# Side-chain substitutions in a minibinder against a Trp operon repressor homolog

The target was a Trp operon repressor homolog from Vibrionaceae.

Target sequence: MSGSAKYSDWSQVMALIANAAEQDKHQSLLTMLMTPDEREALIARVNICHELLQGELSQRQISQLLGVGIATITRGSNELKSHSHDEKEWLMELLQQSAKSVQDEEKE

Starting binder sequence: PSLRDELRSIVANAPPFDAFVARHGPGSPATRRLRRARQRALRALAAAIEAAPDDPEADGRIDEAIDDLASSVTDDQIDQLWDVVDRRRSQ

Predicted structure:
């Protein structure tokens, strides 16, 4: 290590998260690593991606639904365009299944 | 020229600003030229939105153009473009 930080690559951070998840400690890890503002930004990003990938609402409608500034929605849309169809389809399916699980729990 | 061709030309004149500035320096002549080109592209896009036909195909192309420009402009500039869209669509 040439005087840089011990964790200098995104892949090293992903390895930490994967190891923590194997121990069911990923929530503890991420809560300790992220500020409240960073966690809220990630939550917002997940909801933005969910609505954009559904393709049912305009960006203005998503902004109104989520209470998020429209520039944040637009930048999220631009970021998703840099990914392949297969990657976006995988994420859409993941988010749809997770959203269904949340909905089913609330109905109890 | 079609709306699609006009919008594509506008976006092409506003390449990603931050990467260009990092490469050439914020005060360089090249960066000043790009900043002016970006401002022209923003004004041209706003005018094209105002003039666009009121139909779903035009709406889709406008949305795509704003998405494509996002890496070249500030959050306030994105807000301003969507304000133009809102005014047009509410008429």
């Amino acid at each position: 290590m040439s005087g840089s930080a011990k964790y200098s690559d995104w892949s090293q951070v992903m390895a930490l998260i994967a190891n923590a998840a194997e121990q069911d400690k990923h929530q503890s890890l991420l809560t300790m690593l992220m500020t409240p503002d960073e966690r809220e930004a990630l939550i917002a990003r997940v909801n933005i991606c969910h609505e954009l990938l559904q393709g049912e609402l305009s960006q203005r409608q998503i902004s109104q639904l989520l209470g998020v500034g429209i520039a944040t929605i637009t930048r999220g849309s631009n970021e998703l365009k840099s990914h392949s169809h297969d990657e976006k389809e995988w994420l859409m399916e993941l988010l749809q299944q997770s959203a269904k699980s949340v909905q089913d729990e609330e109905k109890e | 020229p079609s709306l699609r061709d006009e919008l594509r030309s506008i976006v092409a004149n506003a390449p990603p600003f931050d990467a260009f500035v990092a490469r050439h320096g914020p005060g360089s002549p090249a960066t000043r030229r790009l900043r002016r080109a970006r401002q022209r592209a923003l004004r041209a896009l706003a005018a094209a939105i105002e003039a666009a036909p009121d139909d779903p195909e035009a709406d889709g192309r406008i949305d795509e153009a704003i998405d494509d420009l996002a890496s070249s402009v500030t959050d306030d500039q994105i807000d301003q473009l969507w304000d133009v869209v809102d005014r047009r669509r509410s008429q």

All structures and binding effects below were computed rather than measured, so read each as a prediction.

## Trial 1: A70I

Binder Ala70, in helix 4, made a backbone hydrogen bond to target Arg75. Isoleucine was predicted to be tolerated, and the starting design remained the running best. The larger side chain lay against target Thr74, Arg75 and Asn78, but the salt bridge from binder Asp68 to target Lys81 was among the contacts lost. Gains and losses may have cancelled.

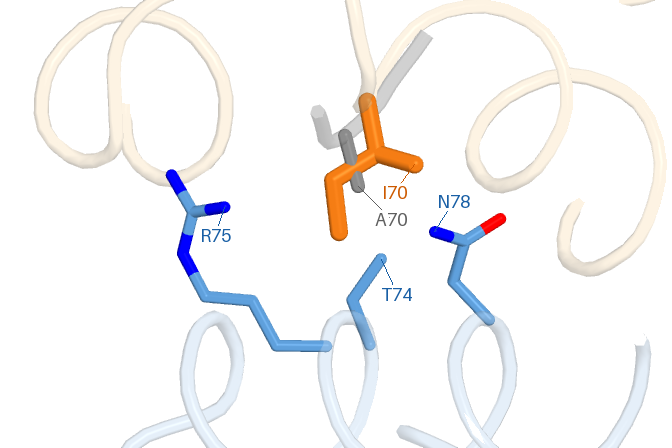
A70I beside target Thr74, Arg75 and Asn78, with the old side chain gray, the new one orange and target residues blue. Dashes in these pictures mark polar contacts in a single prediction; the text goes by what most predictions agree on, which may be fewer bonds.

## Trial 2: D67E/D86W

Binder Asp67, in helix 4, hydrogen-bonded to target Gln59 and Ser77, made a backbone hydrogen bond to Asn78 and touched Lys81. Binder Asp86, in helix 5, formed a salt bridge with target Arg60. Predicted affinity held steady, and neither substitution was kept.

Glu67 retained the bonds to target Gln59 and Ser77 and paired with Lys81. Trp86 rested on target Arg60 and Ile70, while Arg60 lost its salt bridges to binder positions 83 and 86. Either substitution could have masked the other's effect.

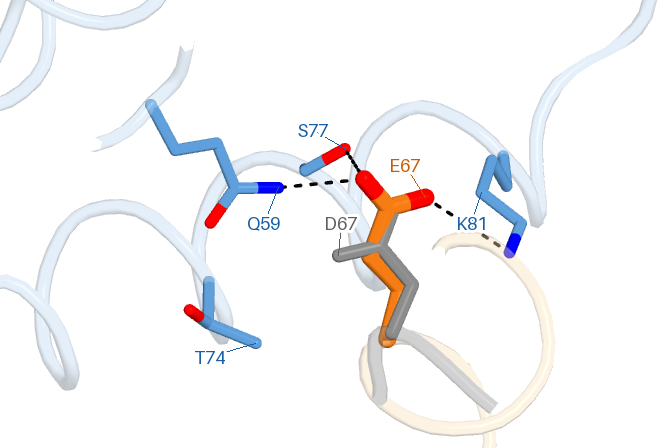
D67E with target Gln59, Thr74, Ser77 and Lys81.

## Trial 3: D67Q

Binder Asp67, with its links to target Gln59, Ser77, Asn78 and Lys81, was next changed alone. Glutamine performed about as well in silico and was not carried forward. The neutral amide still hydrogen-bonded to target Gln59 and Ser77, suggesting that this position did not need a negative charge.

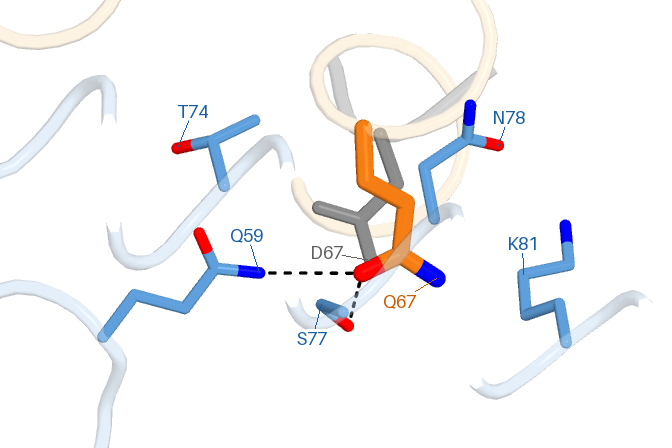
D67Q among target Gln59, Thr74, Ser77, Asn78 and Lys81.

## Trial 4: D86E

This substitution lengthened binder Asp86, a salt-bridge partner of target Arg60, by one methylene. Predicted affinity fell. The variant could not be placed reliably on the target, so no contacts explained the drop, but preserving the charge was evidently not enough.

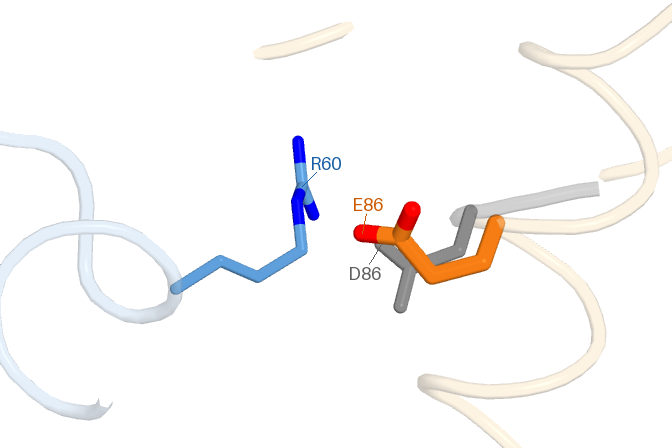
D86E next to target Arg60.

## Trial 5: D67T

Threonine replaced binder Asp67, which sat among target Gln59, Ser77, Asn78 and Lys81. The variant outperformed the starting design by a wide margin in silico and became the running best.

Thr67 kept the hydrogen bond to target Gln59 and the backbone bond to Asn78, and fitted against Ser77 and Asn78. Elsewhere, binder Glu64 gained a salt bridge with target Lys81, while binder Asp83 lost its bridge to target Arg60. Threonine offers a hydroxyl for bonding and a methyl for packing, and it is cheaper to remove from water than a carboxylate. That combination probably suited this polar patch, since neutrality alone had not helped glutamine.

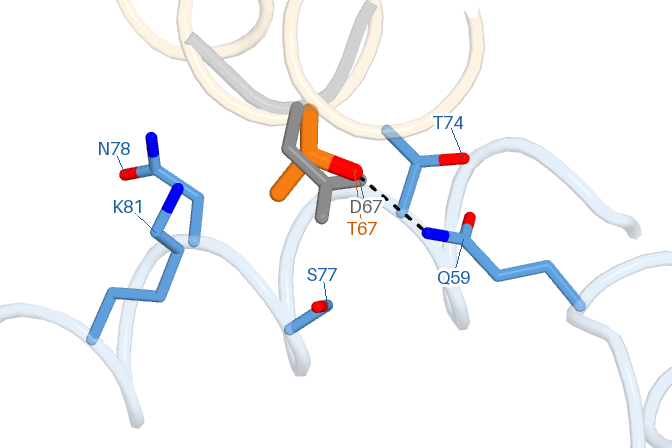
D67T with target Gln59, Thr74, Ser77, Asn78 and Lys81.

## Trial 6: D79K

Binder Asp79, in helix 5, only grazed target Ile70 and Ala71. Reversing its charge was predicted to be tolerated, leaving the running best unchanged. Lys79 leaned on target Ile70, plausibly through its long hydrocarbon stem, but the added contact brought no clear benefit.

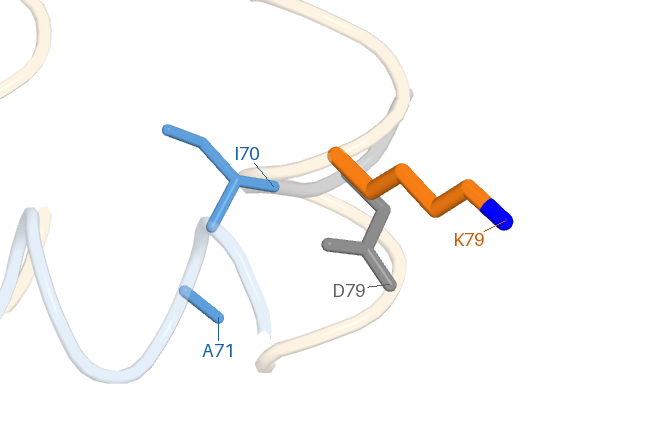
D79K near target Ile70 and Ala71.

## Trial 7: W82L

Binder Trp82, in helix 5, packed against target Gln59 and Ile70 and hydrogen-bonded to target Thr74. With leucine there, predicted affinity fell sharply, and no dependable binding arrangement emerged. Leucine is hydrophobic too, but it lacks the indole's broad face and its NH donor, either of which may have been needed.

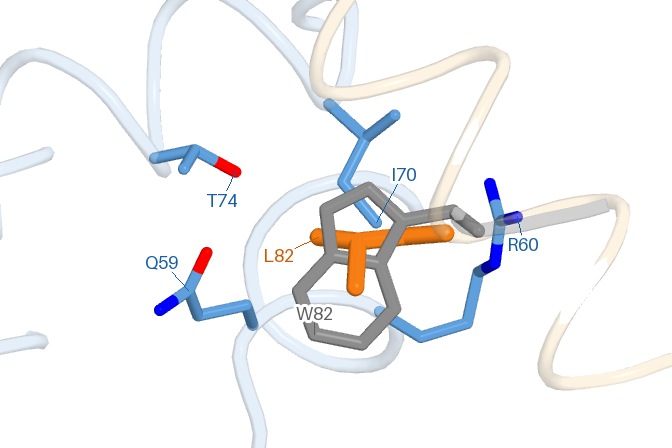
W82L laid onto the earlier design's pose, with target Gln59, Arg60, Ile70 and Thr74.

## Trial 8: E64D/R89L

Binder Glu64, in helix 4, formed a salt bridge with target Lys81, whereas binder Arg89, in the C-terminal loop, had no consistent partner on the target. Changing both was predicted to be severely damaging, and the modeled complex was too uncertain to interpret. A shorter acid might have fallen short of Lys81, but the effects of the two substitutions could not be separated.

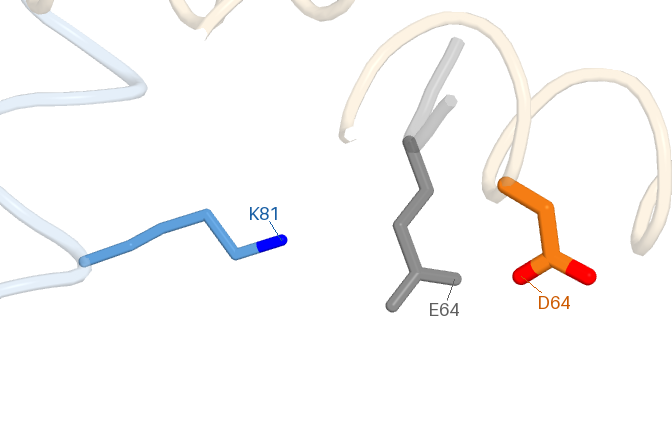
E64D laid onto the earlier design's pose, beside target Lys81.

## Trial 9: V73D

Binder Val73, in the loop between helices 4 and 5, made a backbone hydrogen bond to target Arg75. The aspartate variant underperformed badly in silico and had no trustworthy placement. A backbone bond does not require valine as such, so the charged side chain may instead have disturbed the local packing that positioned the loop.

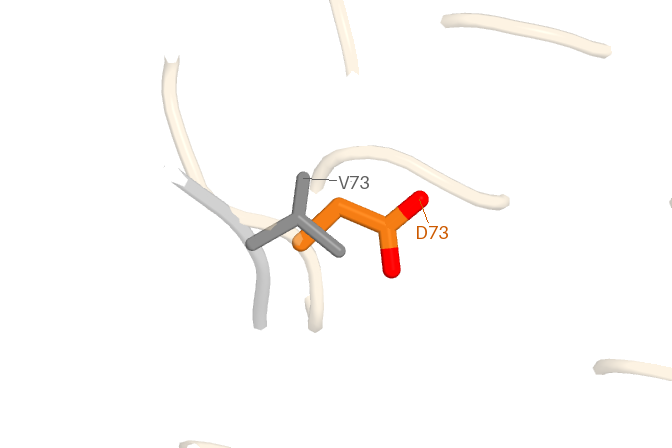
V73D, with no target residue close enough to be drawn.

## Trial 10: S71D

Binder Ser71, in helix 4, made only glancing contact with target Arg75 and Asn78. Aspartate left predicted affinity about level and was not adopted. Asp71 hydrogen-bonded to target Asn78 while binder Thr67 lost its backbone bond to the same residue, which looked like an even trade.

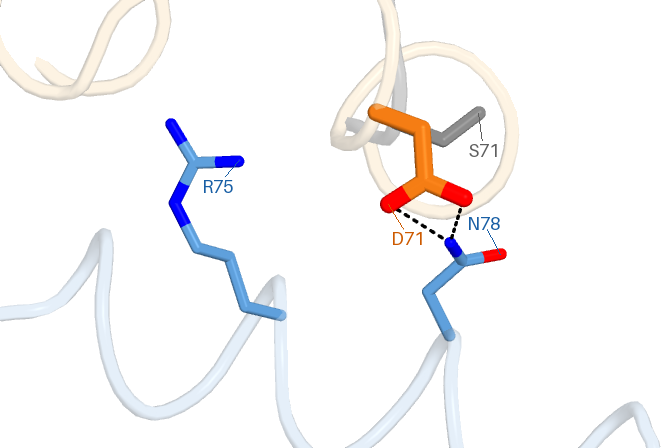
S71D beside target Arg75 and Asn78.

## Trial 11: D59E

Binder Asp59, in helix 4, had no lasting contact with the target. Lengthening it to glutamate was predicted to be advantageous, and D59E joined D67T in the running best.

Glu59 touched and hydrogen-bonded to target Ser58. One helical turn along, binder Asp63 gained packing and backbone-mediated hydrogen bonds with target Gln59. The charge was unchanged, so extra reach was the likely cause, perhaps settling this stretch of helix against the target.

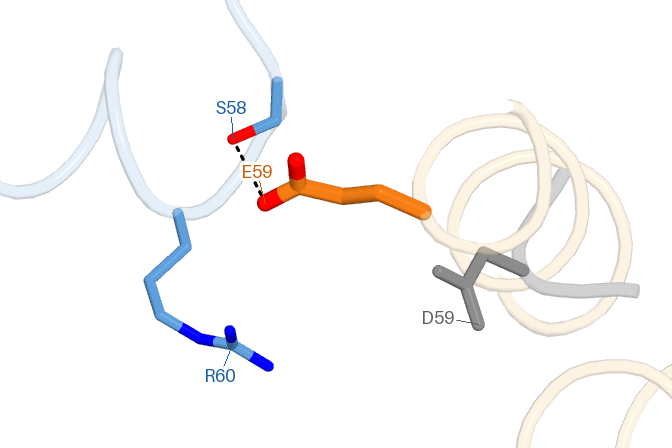
D59E with target Ser58 and Arg60.

## Trial 12: A58L/E59D

Binder Ala58, in helix 4, did not engage the target, while its neighbor Glu59 bonded to target Ser58. The double variant underperformed the running best in silico. Neither Leu58 nor Asp59 held a target contact, and binder Asp63 let go of target Gln59. This mirrored trial 11 and pointed to the shortened acid, although leucine was not tested alone.

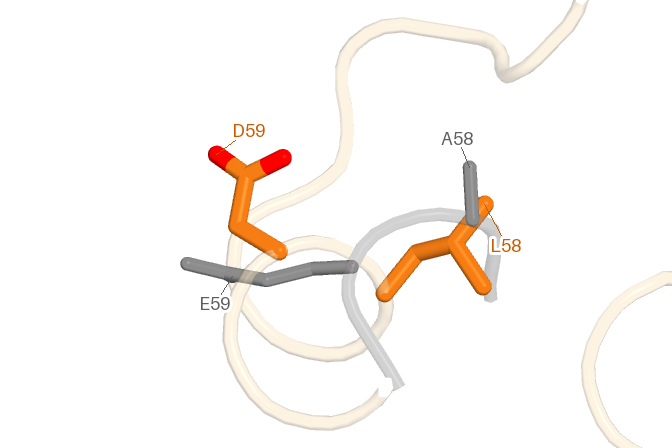
A58L/E59D, with the old binder laid onto the new pose and no target residue near enough to be drawn.

## Trial 13: D79N

Binder Asp79, lightly brushing target Ile70 and Ala71, was swapped for its neutral amide. The substitution was predicted to be damaging. Asn79 brushed the same residues, yet binder Asp63 lost its contacts with target Gln59. The local contacts did not explain this, and loss of negative charge was a poor explanation because lysine had been tolerated.

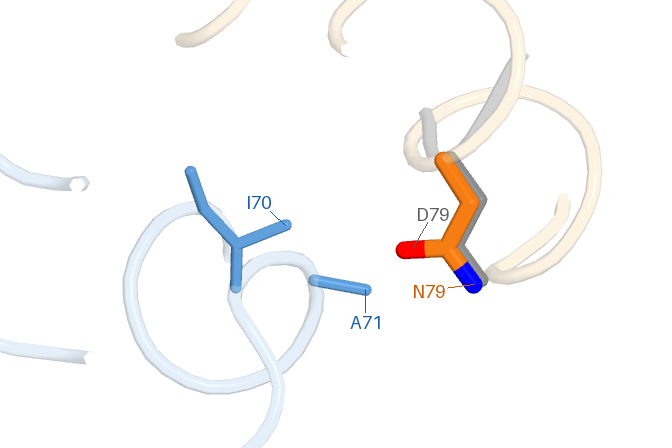
D79N near target Ile70 and Ala71.

## Trial 14: D63Y

Binder Asp63, in helix 4, lay against target Gln59 and hydrogen-bonded to its backbone. Predicted affinity fell steeply with tyrosine. Tyr63 found no stable contact, binder Thr67 lost a hydrogen bond to target Ser77, and binder Trp82 lost packing against target Arg60. A compact carboxylate is a good acceptor for a backbone NH, and the bulky ring probably could not reproduce that geometry.

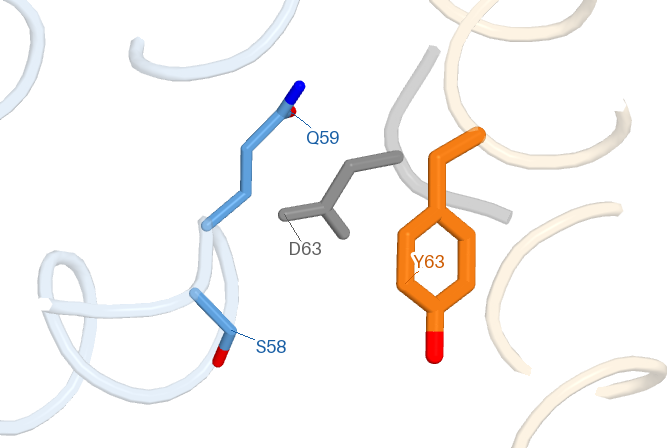
D63Y beside target Ser58 and Gln59.

## Trial 15: T74D/D86Y

Binder Thr74, in the loop before helix 5, just skimmed target Arg75, and binder Asp86 formed a salt bridge with target Arg60. Predicted affinity rose, and both substitutions entered the running best.

Asp74 still only skimmed target Arg75, while Tyr86 exchanged the salt bridge for packing against target Arg60 and Ile70. Arg60 now paired with binder Glu59. Binder Ser71 gained a hydrogen bond to target Asn78, and binder Asp63 picked up contact with target Ser58 while losing a backbone bond to Gln59. The ring may have covered nonpolar surface as Glu59 took over the charge pairing, and Asp74 may have added attraction toward Arg75. Neither substitution was isolated, so the credit belonged to the pair.

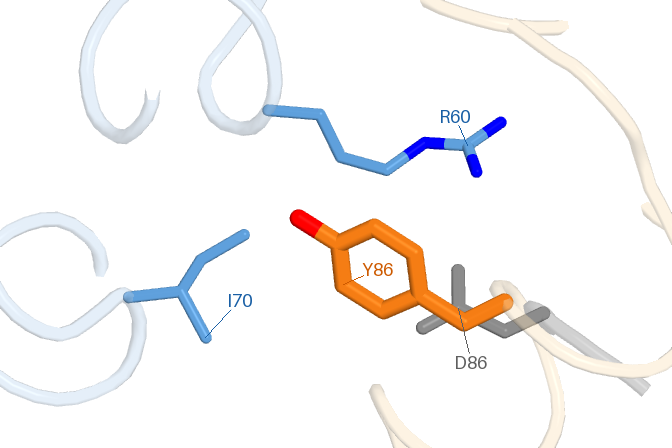
D86Y with target Arg60 and Ile70.

## Trial 16: D63N/Q91S

Binder Asp63 touched target Ser58 and Gln59 and bonded to the latter's backbone, while the binder's terminal Gln91 rested on target Arg60. This pair was predicted to be strongly damaging.

Asn63 kept only the packing against target Gln59, and Ser91 had no regular contact. Target Arg60 also lost its interactions with binder Glu59, Trp82 and Arg89. Asparagine is a weaker hydrogen-bond acceptor than aspartate, which could have loosened this region, though shortening residue 91 may have contributed.

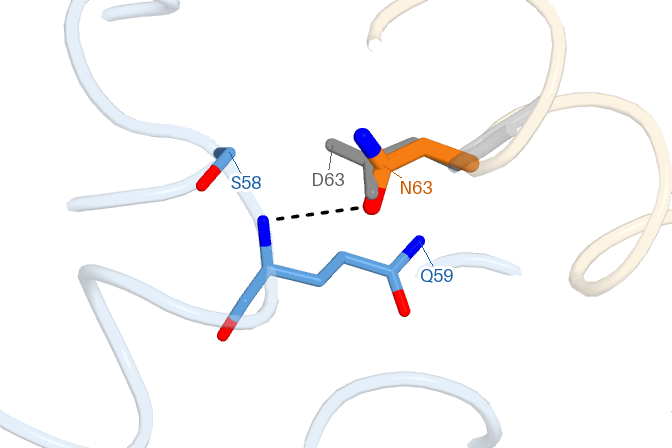
D63N next to target Ser58 and Gln59.

## Trial 17: S71Q

In the running best, binder Ser71 hydrogen-bonded to target Asn78. Glutamine underperformed in silico. It made only marginal contact with target Arg75 and Asn78, and binder Arg89 lost its backbone bond to target Arg60. Serine and aspartate had each managed the bond to Asn78, so glutamine was probably too long for it.

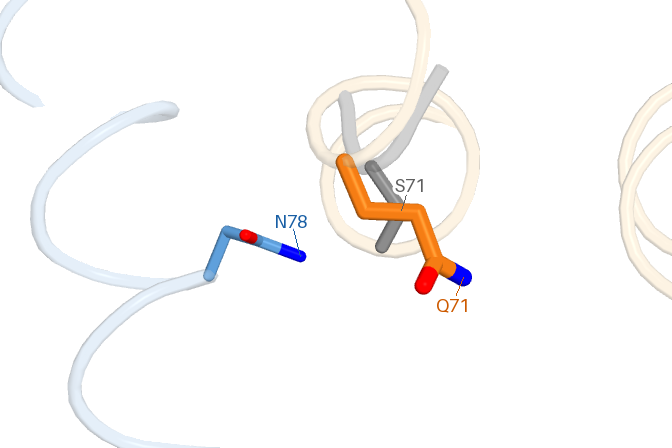
S71Q beside target Asn78.

## Trial 18: E59Q/W82Q

Binder Glu59 touched target Ser58 and paired with Arg60. Binder Trp82 lay against target Gln59, Arg60 and Ile70 and bonded to Thr74. Turning both into glutamine caused a large fall in predicted affinity, with no credible model of the complex. The variant lacked both a charge and a large ring. Trial 7 suggested that losing the ring could have sufficed, but the shares were unknown.

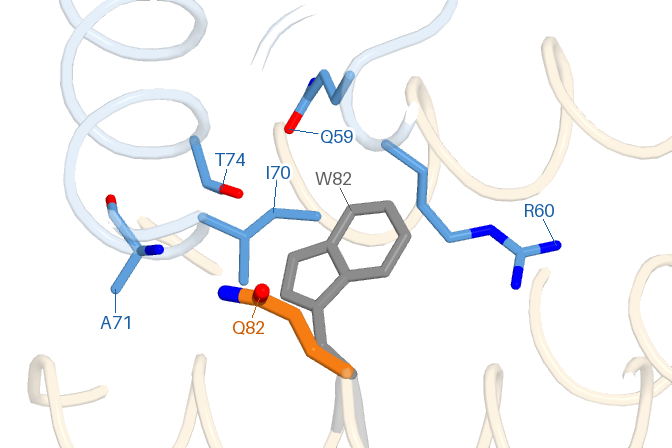
W82Q laid onto the earlier design's pose, with target Gln59, Arg60, Ile70, Ala71 and Thr74.

## Trial 19: E59D

Binder Glu59, the partner of target Ser58 and Arg60, was shortened with no accompanying change. The variant underperformed heavily in silico. Asp59 held neither contact, and binder Asp63 came away from target Ser58 and Gln59. This isolated side-chain length and supported the idea that binder positions 59 and 63 worked together. The penalty may have exceeded that in trial 12 because there was now a salt bridge to lose.

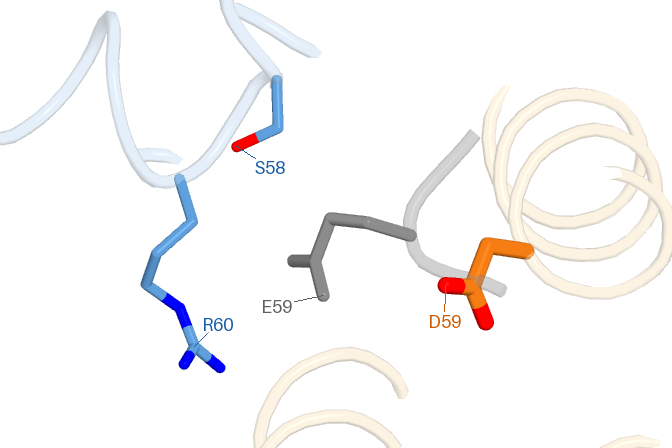
E59D with target Ser58 and Arg60.

## The overall best design and what the predictions favored

The best design carried D59E/D67T/T74D/D86Y and far outperformed the start in silico, with a confidently predicted interface.

Final binder sequence: PSLRDELRSIVANAPPFDAFVARHGPGSPATRRLRRARQRALRALAAAIEAAPDDPEAEGRIDEAITDLASSVDDDQIDQLWDVVYRRRSQ

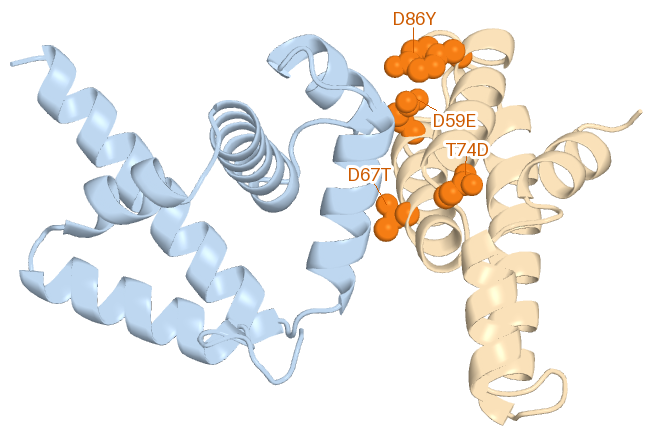
The whole final complex, with the target pale blue, the binder pale orange and the side chains that differ from the start as orange spheres.

Along binder helix 4, the predictions favored polar side chains of particular lengths: glutamate at 59 to reach target Ser58 and Arg60, aspartate at 63 for the backbone of target Gln59, threonine at 67 against target Gln59, Ser77 and Asn78, and a short hydrogen-bonding residue at 71. On helix 5 they favored tryptophan at 82, packed near target Ile70 and bonded to Thr74. Tyrosine at 86, over target Arg60 and Ile70, was favored together with aspartate at loop position 74.

The final model also paired binder Asp68 with target Lys81 and binder Asp75 with target Arg75, and set binder Ile78 against target Ala71, Thr74 and Arg75. Those binder positions were never varied, so their requirements remained untested.

The predictions argued against shortening binder Glu59, replacing Asp63 or Trp82, putting an acid at Val73 or extending Ser71 to glutamine. D86E, D79N and E64D/R89L were disfavored as well, for less clear reasons. Against this target, keeping a residue's charge did not make a substitution safe, and reach and shape often appeared to matter more.